A phenylalanine near the amino terminus is the most distinctive residue of the binding site on this Roadblock/LAMTOR2 domain-containing protein from Thermocladium. Two helices and a loop of a 92-residue minibinder converge on it. All structures and outcomes described here are computed predictions, plausible but untested by experiment.

Target sequence: MQGSFSGSIKNYIDELMNNVSDIELVGLATSNGFPIAIQGRGSMDNINSKMVSAFIASIISDVNKNLKAANMGGDVESLTILTSNSQILLRRKGDLIIIIKAAVDADTNLLLYLINQDPF

Starting binder: MKVKKFEPTEENLKRVKSLLVIIMAYVAGADGEFNLTEEDIDIIIDDFAKKNGYDPNLFKDFVKDAKEKGKNGKSIEDNLEYFKEFVKKRQQ

The two are predicted to dock like this:
């Protein structure tokens, strides 16, 4: 049987997780905060997908709201968050949000390159 | 409140593309591969339709059609073409 669109989503997530050891979580969510597919490992192995998705959508929404209130332009397309122990990269493509969480010492330029590829 | 007719222009197809990814993930995820539920998809469609001024039933009927026919195209381009044909038939 030929490949399917659902298989393409799974392959996208699997390729990132398998090929970049510093990646801890890869996810797809809706801009409304619903998880589509979220895969984690190590400390992220049992992460609550609904909580992560809601959190990420809320961050993007709050940034958009504040940018609008400040008359600073349009909708967020990308956001990179560096914490004391991780990197969290978010990319919005219309109603989709791509999520990558990685080790703090991961190669940020590689992660930015990967999250900016069009998987679909 | 009045809703606009979906015209399959390049701009409108670009706007609906991410929604189609979500819809087809839901349709394909019946085996438990994806986390989306019917309630989730209804909320997502309602929000999209309200934001863009469309009739949400256009997209909800598309979901039903895709589920009924077992549609799971290989690419987003295949699914865009399927959506275009569905709209054409529905809107004459």
């Amino acid at each position: 049987m030929q490949g399917s669109f659902s298989g393409s989503i799974k392959n996208y997530i699997d390729e990132l997780m398998n090929n970049v050891s510093d990646i801890e979580l890869v996810g797809l969510a809706t801009s409304n905060g619903f998880p589509i597919a979220i895969q984690g490992r190590g400390s992220m192995d049992n992460i609550n997908s609904k909580m992560v998705s809601a959190f990420i959508a809320s961050i993007i929404s709050d940034v958009n709201k504040n940018l609008k209130a400040a008359n600073m332009g349009g909708d967020v397309e990308s956001l990179t968050i560096l914490t004391s122990n991780s990197q969290i990269l978010l990319r919005r493509k219309g109603d989709l949000i791509i999520i990558i969480k990685a080790a703090v010492d991961a190669d940020t330029n590689l992660l930015l390159y990967l999250i900016n590829q069009d998987p679909f | 409140m009045k809703v606009k007719k979906f015209e399959p222009t390049e701009e409108n197809l670009k706007r609906v593309k991410s929604l189609l990814v979500i819809i087809m993930a839901y349709v394909a995820g019946a085996d438990g591969e994806f986390n989306l539920t019917e309630e989730d998809i209804d909320i997502i469609i309602d929000d999209f339709a309200k934001k863009n001024g469309y009739d949400p039933n256009l997209f909800k009927d598309f979901v039903k059609d895709a589920k009924e026919k077992g549609k799971n195209g290989k690419s987003i381009e295949d699914n865009l073409e399927y959506f275009k044909e569905f709209v054409k038939k529905r809107q004459q």

At the outset, binder Val21, Met24 and Ile76 surround that residue, target Phe5. The binder's first helix also meets target Gly94, Asp95 and Leu96, the following loop runs along target Pro35 and Ile36, and the second helix covers target Phe34. Each trial mutates the best binder so far, called the incumbent.

## Trial 1: V21E and I44V

The variant carrying V21E and I44V is predicted to be impaired in binding. Both positions keep their partners, and binder Glu21 adds a salt bridge to target Lys93. That bridge probably fails to repay the cost of placing a charge among target Phe5, Leu96 and Phe120, although this trial cannot separate the mutations. The starting design remains the incumbent.

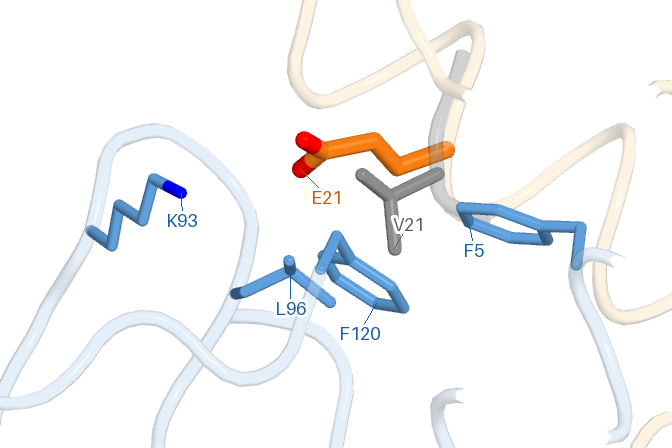
V21E beside target Phe5, Lys93, Leu96 and Phe120, with the old side chain gray, the new one orange and target residues blue. Throughout, dashed lines are the polar contacts of just the one model drawn; the text goes by what most predictions agree on, which may be fewer bonds.

## Trial 2: L19F and N35V

After L19F and N35V, predicted binding improves. Binder Val35 preserves the backbone hydrogen bond to target Ile36 and now packs against it as well as Pro35, as might suit a nonpolar, β-branched residue beside a strand. Binder Phe19, like the leucine, only grazes target Asp95, but binder Phe48 gains contact there. Either mutation may be responsible, and both are carried forward.

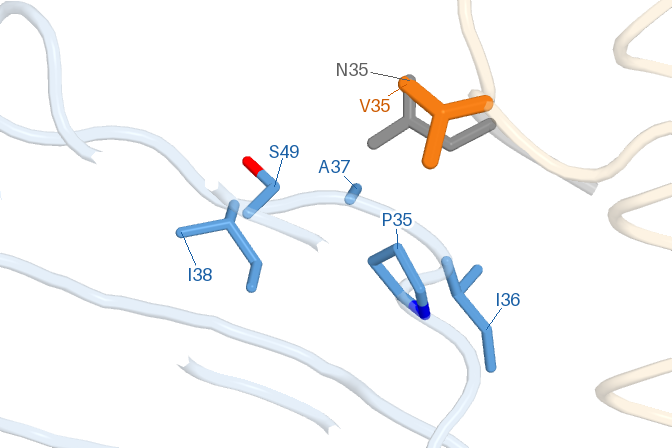
N35V with target Pro35, Ile36, Ala37 and Ile38.

## Trial 3: A25K and K74Q

When A25K and K74Q enter the incumbent, modelled binding declines steeply. Previously, binder Ala25 lay just within reach of target Ile9 and Ile36, and binder Lys74 rested on target Gly3. The variant cannot be placed reliably, so a mismatch between the new lysine and those isoleucines is only conjecture. Neither mutation is kept.

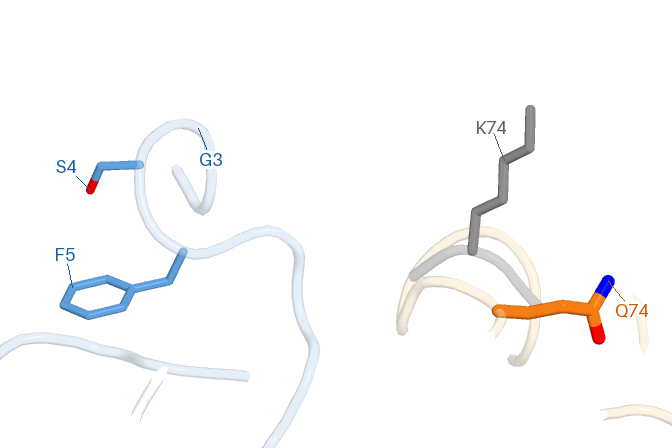
K74Q with target Gly3, Ser4 and Phe5.

## Trial 4: K17R and S75F

With K17R and S75F, predicted recognition of the target is better than in the incumbent. Binder Lys17 scarcely reached target Phe120, whereas arginine packs against it and hydrogen-bonds to its backbone, despite the like charge of target Lys93 nearby. Binder Ser18 gains a hydrogen bond to that lysine's backbone, and binder Ala28 settles against target Phe5 and Ser6, though some packing on target Leu96 and Ile36 is lost. Binder Phe75 makes no lasting contact, which suggests, without proving, that arginine matters more. Both mutations are retained.

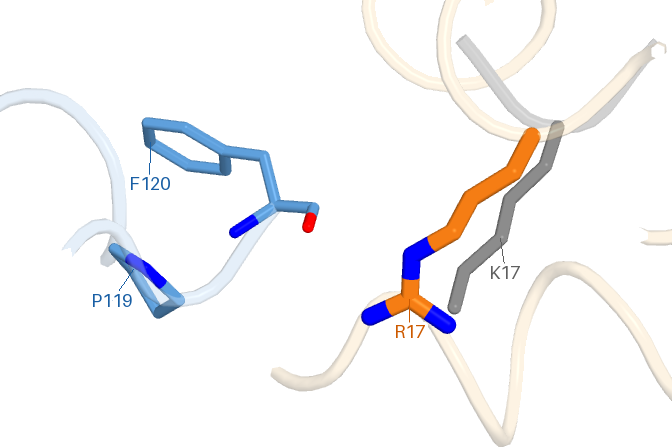
K17R with target Pro119 and Phe120.

## Trial 5: A25V and E33D

Under A25V and E33D, computed affinity moves downward. Binder Val25 packs against target Phe5 and Ile36, which alanine only brushed, but binder Ala28 loses its hold on target Phe5 and Ser6. Shortening binder Glu33 also removes its hydrogen bond to Ser6. Either the added bulk or the missing bond could be the cause, and the pair is discarded.

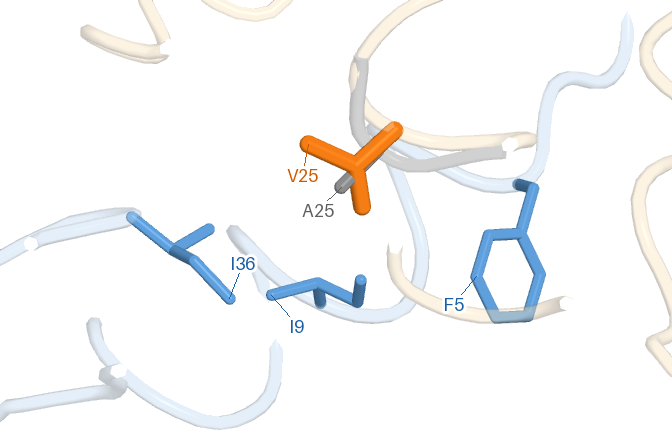
A25V with target Phe5, Ile9 and Ile36.

## Trial 6: I44V

In predicted binding, the I44V variant is essentially unchanged. Valine still meets target Phe34 and adds target Thr30, while binder Glu33 gains a salt bridge to target Lys10. The incumbent keeps Ile44, but this tolerance points to V21E as the likelier liability in trial 1.

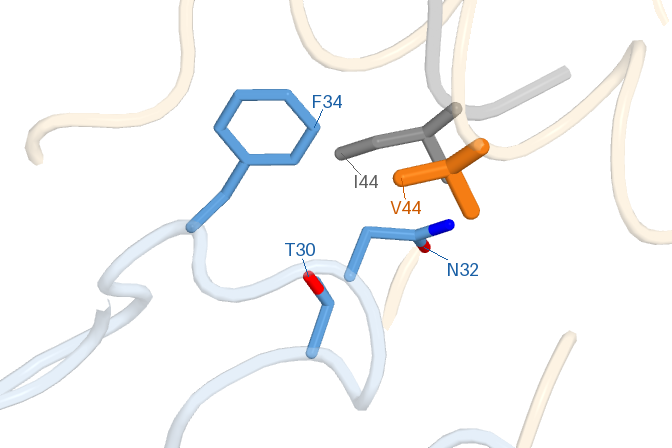
I44V with target Thr30, Asn32 and Phe34.

## Trial 7: F19Y and D47N

After F19Y and D47N, binding is predicted to deteriorate greatly. In the incumbent, Phe19 makes marginal contact with target Asp95, and binder Asp47 hydrogen-bonds to target Asn32. No dependable complex emerges for the variant, and the old contacts do not explain so large a loss from such conservative changes. Both are dropped.

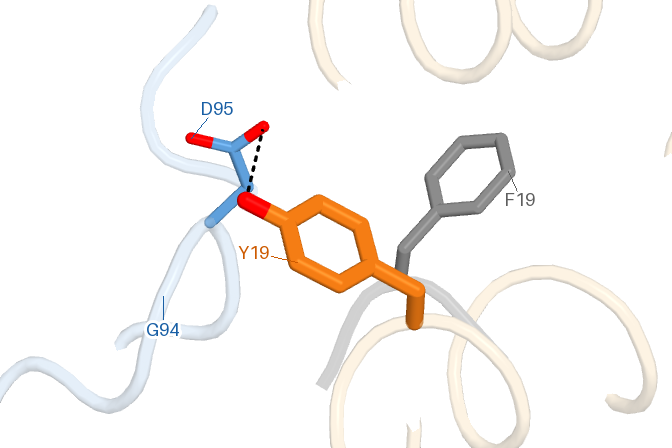
F19Y with target Gly94 and Asp95.

## Trial 8: R17E and D40N

When R17E and D40N are introduced, predicted binding declines. Binder Asn40 lies against target Phe34 as the aspartate did, but binder Glu17 loses arginine's packing and hydrogen bond with target Phe120. The binder shifts, and its Ala28 leaves target Phe5 and Ser6. Loss of the arginine is the more plausible cause, though it is not isolated here. The incumbent stands.

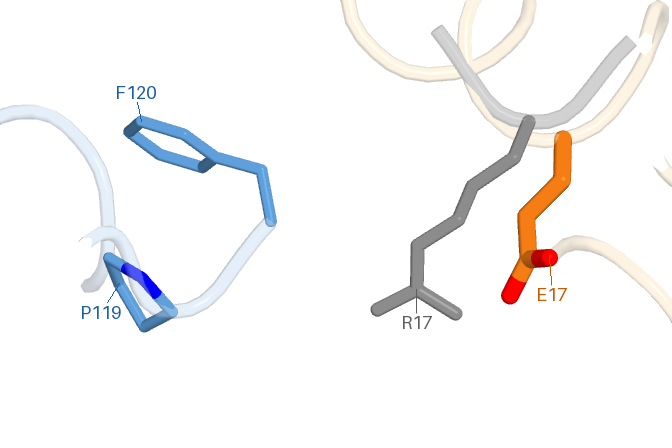
R17E with target Pro119 and Phe120.

## Trial 9: R17Y

In the R17Y variant, modelled recognition is far poorer than in the incumbent. Tyrosine leans on target Lys93 and gives up both interactions with target Phe120. Like glutamate, it removes the like-charge pairing without a net benefit, which implies that engaging Phe120 matters more than relieving repulsion. The binder keeps Arg17.

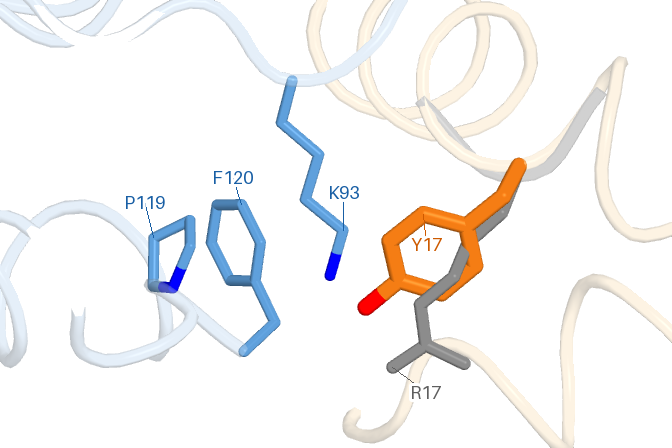
R17Y with target Lys93, Pro119 and Phe120.

## Trial 10: S18D and F19Y

Under S18D and F19Y, expected affinity falls sharply, and no bound arrangement can be trusted. Binder Ser18 had fitted against target Gly94 and hydrogen-bonded to the backbone of target Lys93 and Asp95. Aspartate lacks serine's hydroxyl donor and may repel Asp95. However, F19Y also featured in the large loss of trial 7 and could be responsible despite the position's slight contact. Neither is adopted.

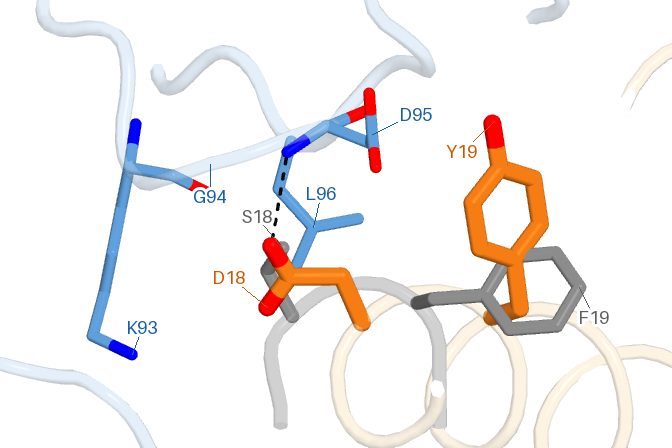
S18D and F19Y with target Lys93, Gly94, Asp95 and Leu96.

## Trial 11: E33Q

The E33Q variant is about unchanged in computed binding. Binder residue 33 trades its hydrogen bond with target Ser6 for a glancing contact with target Lys10. That bond therefore seems dispensable, which shifts suspicion in trial 5 toward A25V. The incumbent is retained.

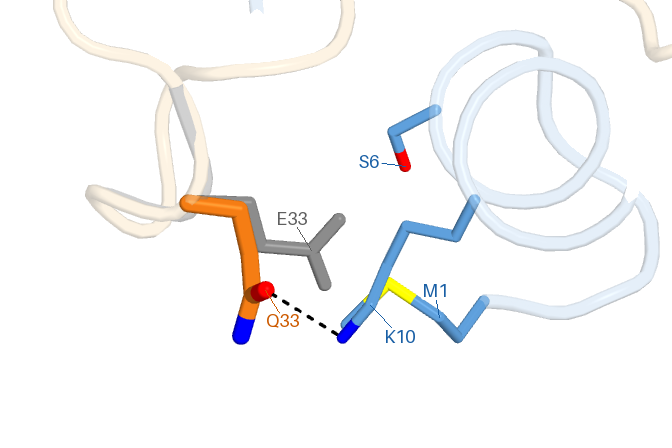
E33Q with target Met1, Ser6 and Lys10.

## Trial 12: K51L and K74W

After K51L and K74W, predicted binding deteriorates severely. Binder Leu51 cannot replace the lysine's salt bridge to target Asp95. Binder Lys74 had packed against target Gly3 and made backbone hydrogen bonds to Gly3 and Ser8, whereas tryptophan merely skims target Gly3, Ser4 and Phe5. Two polar attachments vanish together, so their shares of the loss are unknown. Both lysines stay.

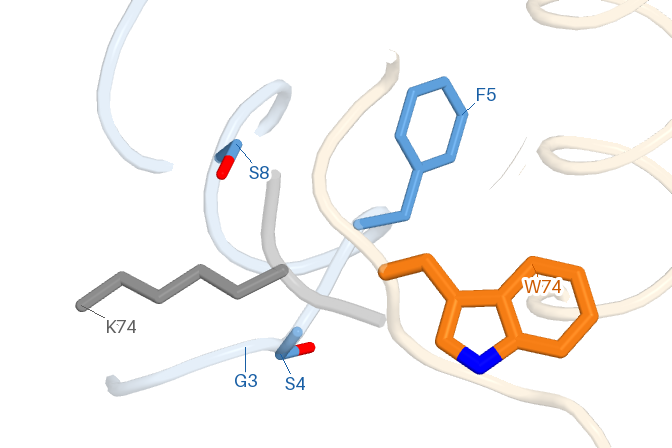
K74W with target Gly3, Ser4, Phe5 and Ser8.

## Trial 13: I22Q and K74W

When I22Q and K74W are made in the incumbent, modelled binding declines drastically, leaving the binder's placement uncertain. Glutamine puts a polar group where binder Ile22 packed against target Thr30 and Asp95. K74W has now accompanied two large losses, perhaps by disturbing its loop's backbone bonds, but neither trial tests it alone. The pair is rejected.

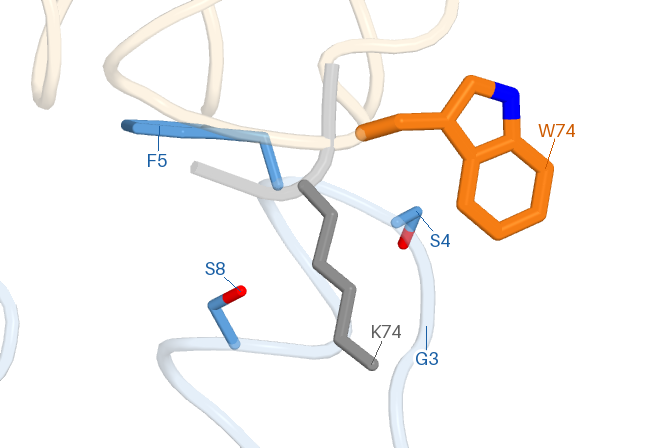
K74W with target Gly3, Ser4, Phe5 and Ser8.

## Trial 14: F34I

In the F34I variant, predicted recognition surpasses that of the incumbent. Binder residue 34 keeps target Ser6 and Ile9 as partners and exchanges target Ala37 for Ile36. The backbone of binder Ala28 gains a hydrogen bond to target Ser6 as binder Glu33 loses its own, and binder Ile44 regains target Thr30. The smaller, branched side chain may let the loop seat more closely. F34I is carried forward.

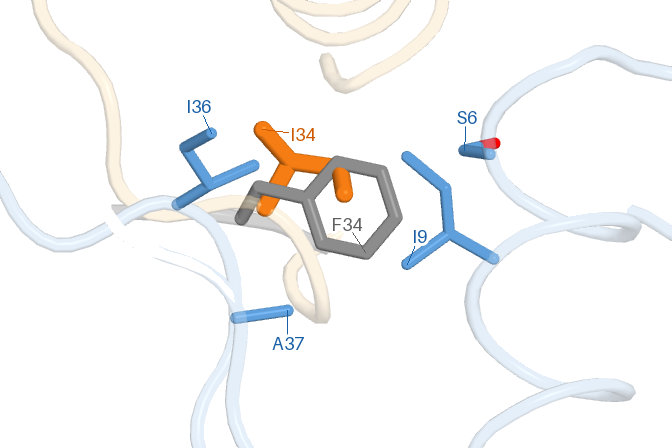
F34I with target Ser6, Ile9, Ile36 and Ala37.

## Trial 15: A28M

Under A28M, computed affinity drops a long way. Methionine preserves the backbone hydrogen bond to target Ser6 but loses alanine's packing against target Phe5 and Ser6, and binder Asn72 loses its backbone bond to Phe5. The space is probably too tight for a long side chain, and the binder keeps Ala28.

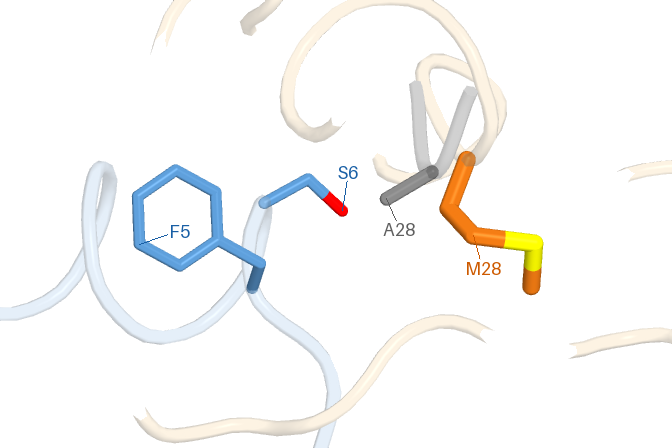
A28M with target Phe5 and Ser6.

## Trial 16: A28Q

The A28Q variant is predicted to be impaired in binding. Glutamine stays against target Phe5 and adds hydrogen bonds to the backbone of target Phe5 and Ser6, which may be why it costs less than methionine. Yet packing on Ser6 and the bond from binder Asn72 are again lost, consistent with crowding. The mutation is set aside.

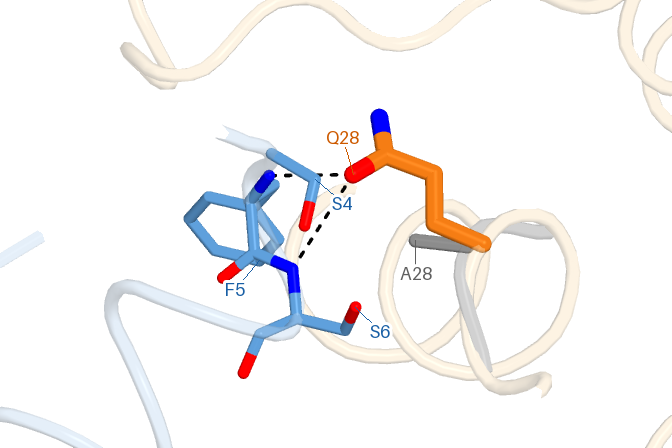
A28Q with target Ser4, Phe5 and Ser6.

## Trial 17: E33L and I44F

After E33L and I44F, predicted binding remains comparable. Binder Leu33 keeps contact with target Lys10 and adds Ala37, while binder Phe44 keeps target Thr30 and swaps target Phe34 for Asp95. Elsewhere, binder Val21 loses target Leu96, and binder Ala28 its bond to target Ser6. Gains and losses may cancel, and the incumbent is unchanged.

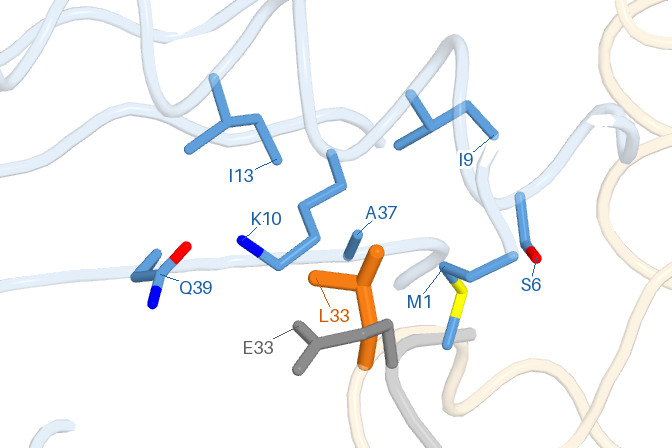
E33L with target Ser6, Ile9, Lys10 and Ala37.

## The resulting design

The best design is that of trial 14, which carries K17R, L19F, F34I, N35V and S75F and is predicted to bind far better than the starting design.

Final binder: MKVKKFEPTEENLKRVRSFLVIIMAYVAGADGEIVLTEEDIDIIIDDFAKKNGYDPNLFKDFVKDAKEKGKNGKFIEDNLEYFKEFVKKRQQ

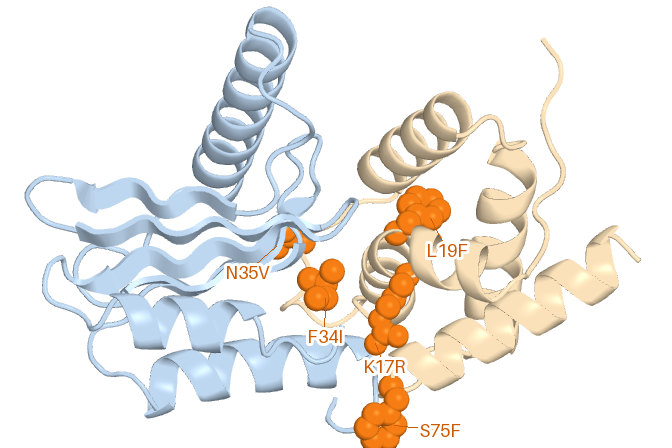
The whole final complex, with the target pale blue, the binder pale orange and side chains that differ from the start as orange spheres.

The predictions favor a nonpolar center, with binder Val21, Met24 and Ile76 around target Phe5 and a small residue, alanine, at binder position 28 and probably 25. Along target Ile36, they favor branched hydrophobic residues, binder Ile34 and Val35, with the backbone hydrogen bond intact. Binder Asp40, Ile43 and Ile44 cover target Phe34. Position 44 accepts other hydrophobic side chains, and position 33 is also permissive.

Around this center, the preferred binder has arginine at 17 to engage target Phe120. On the weaker evidence of paired mutations, it also keeps Ser18 against the target's Lys93–Asp95 backbone, Ile22 against target Thr30, Asp47 bonded to target Asn32, Lys51 paired with target Asp95, and Lys74 beside target Gly3. The predictions argue most directly against long side chains at binder position 28 and against losing Arg17. More tentatively, they disfavor a charge at 21, bulk at 25, tyrosine at 19 and tryptophan at 74.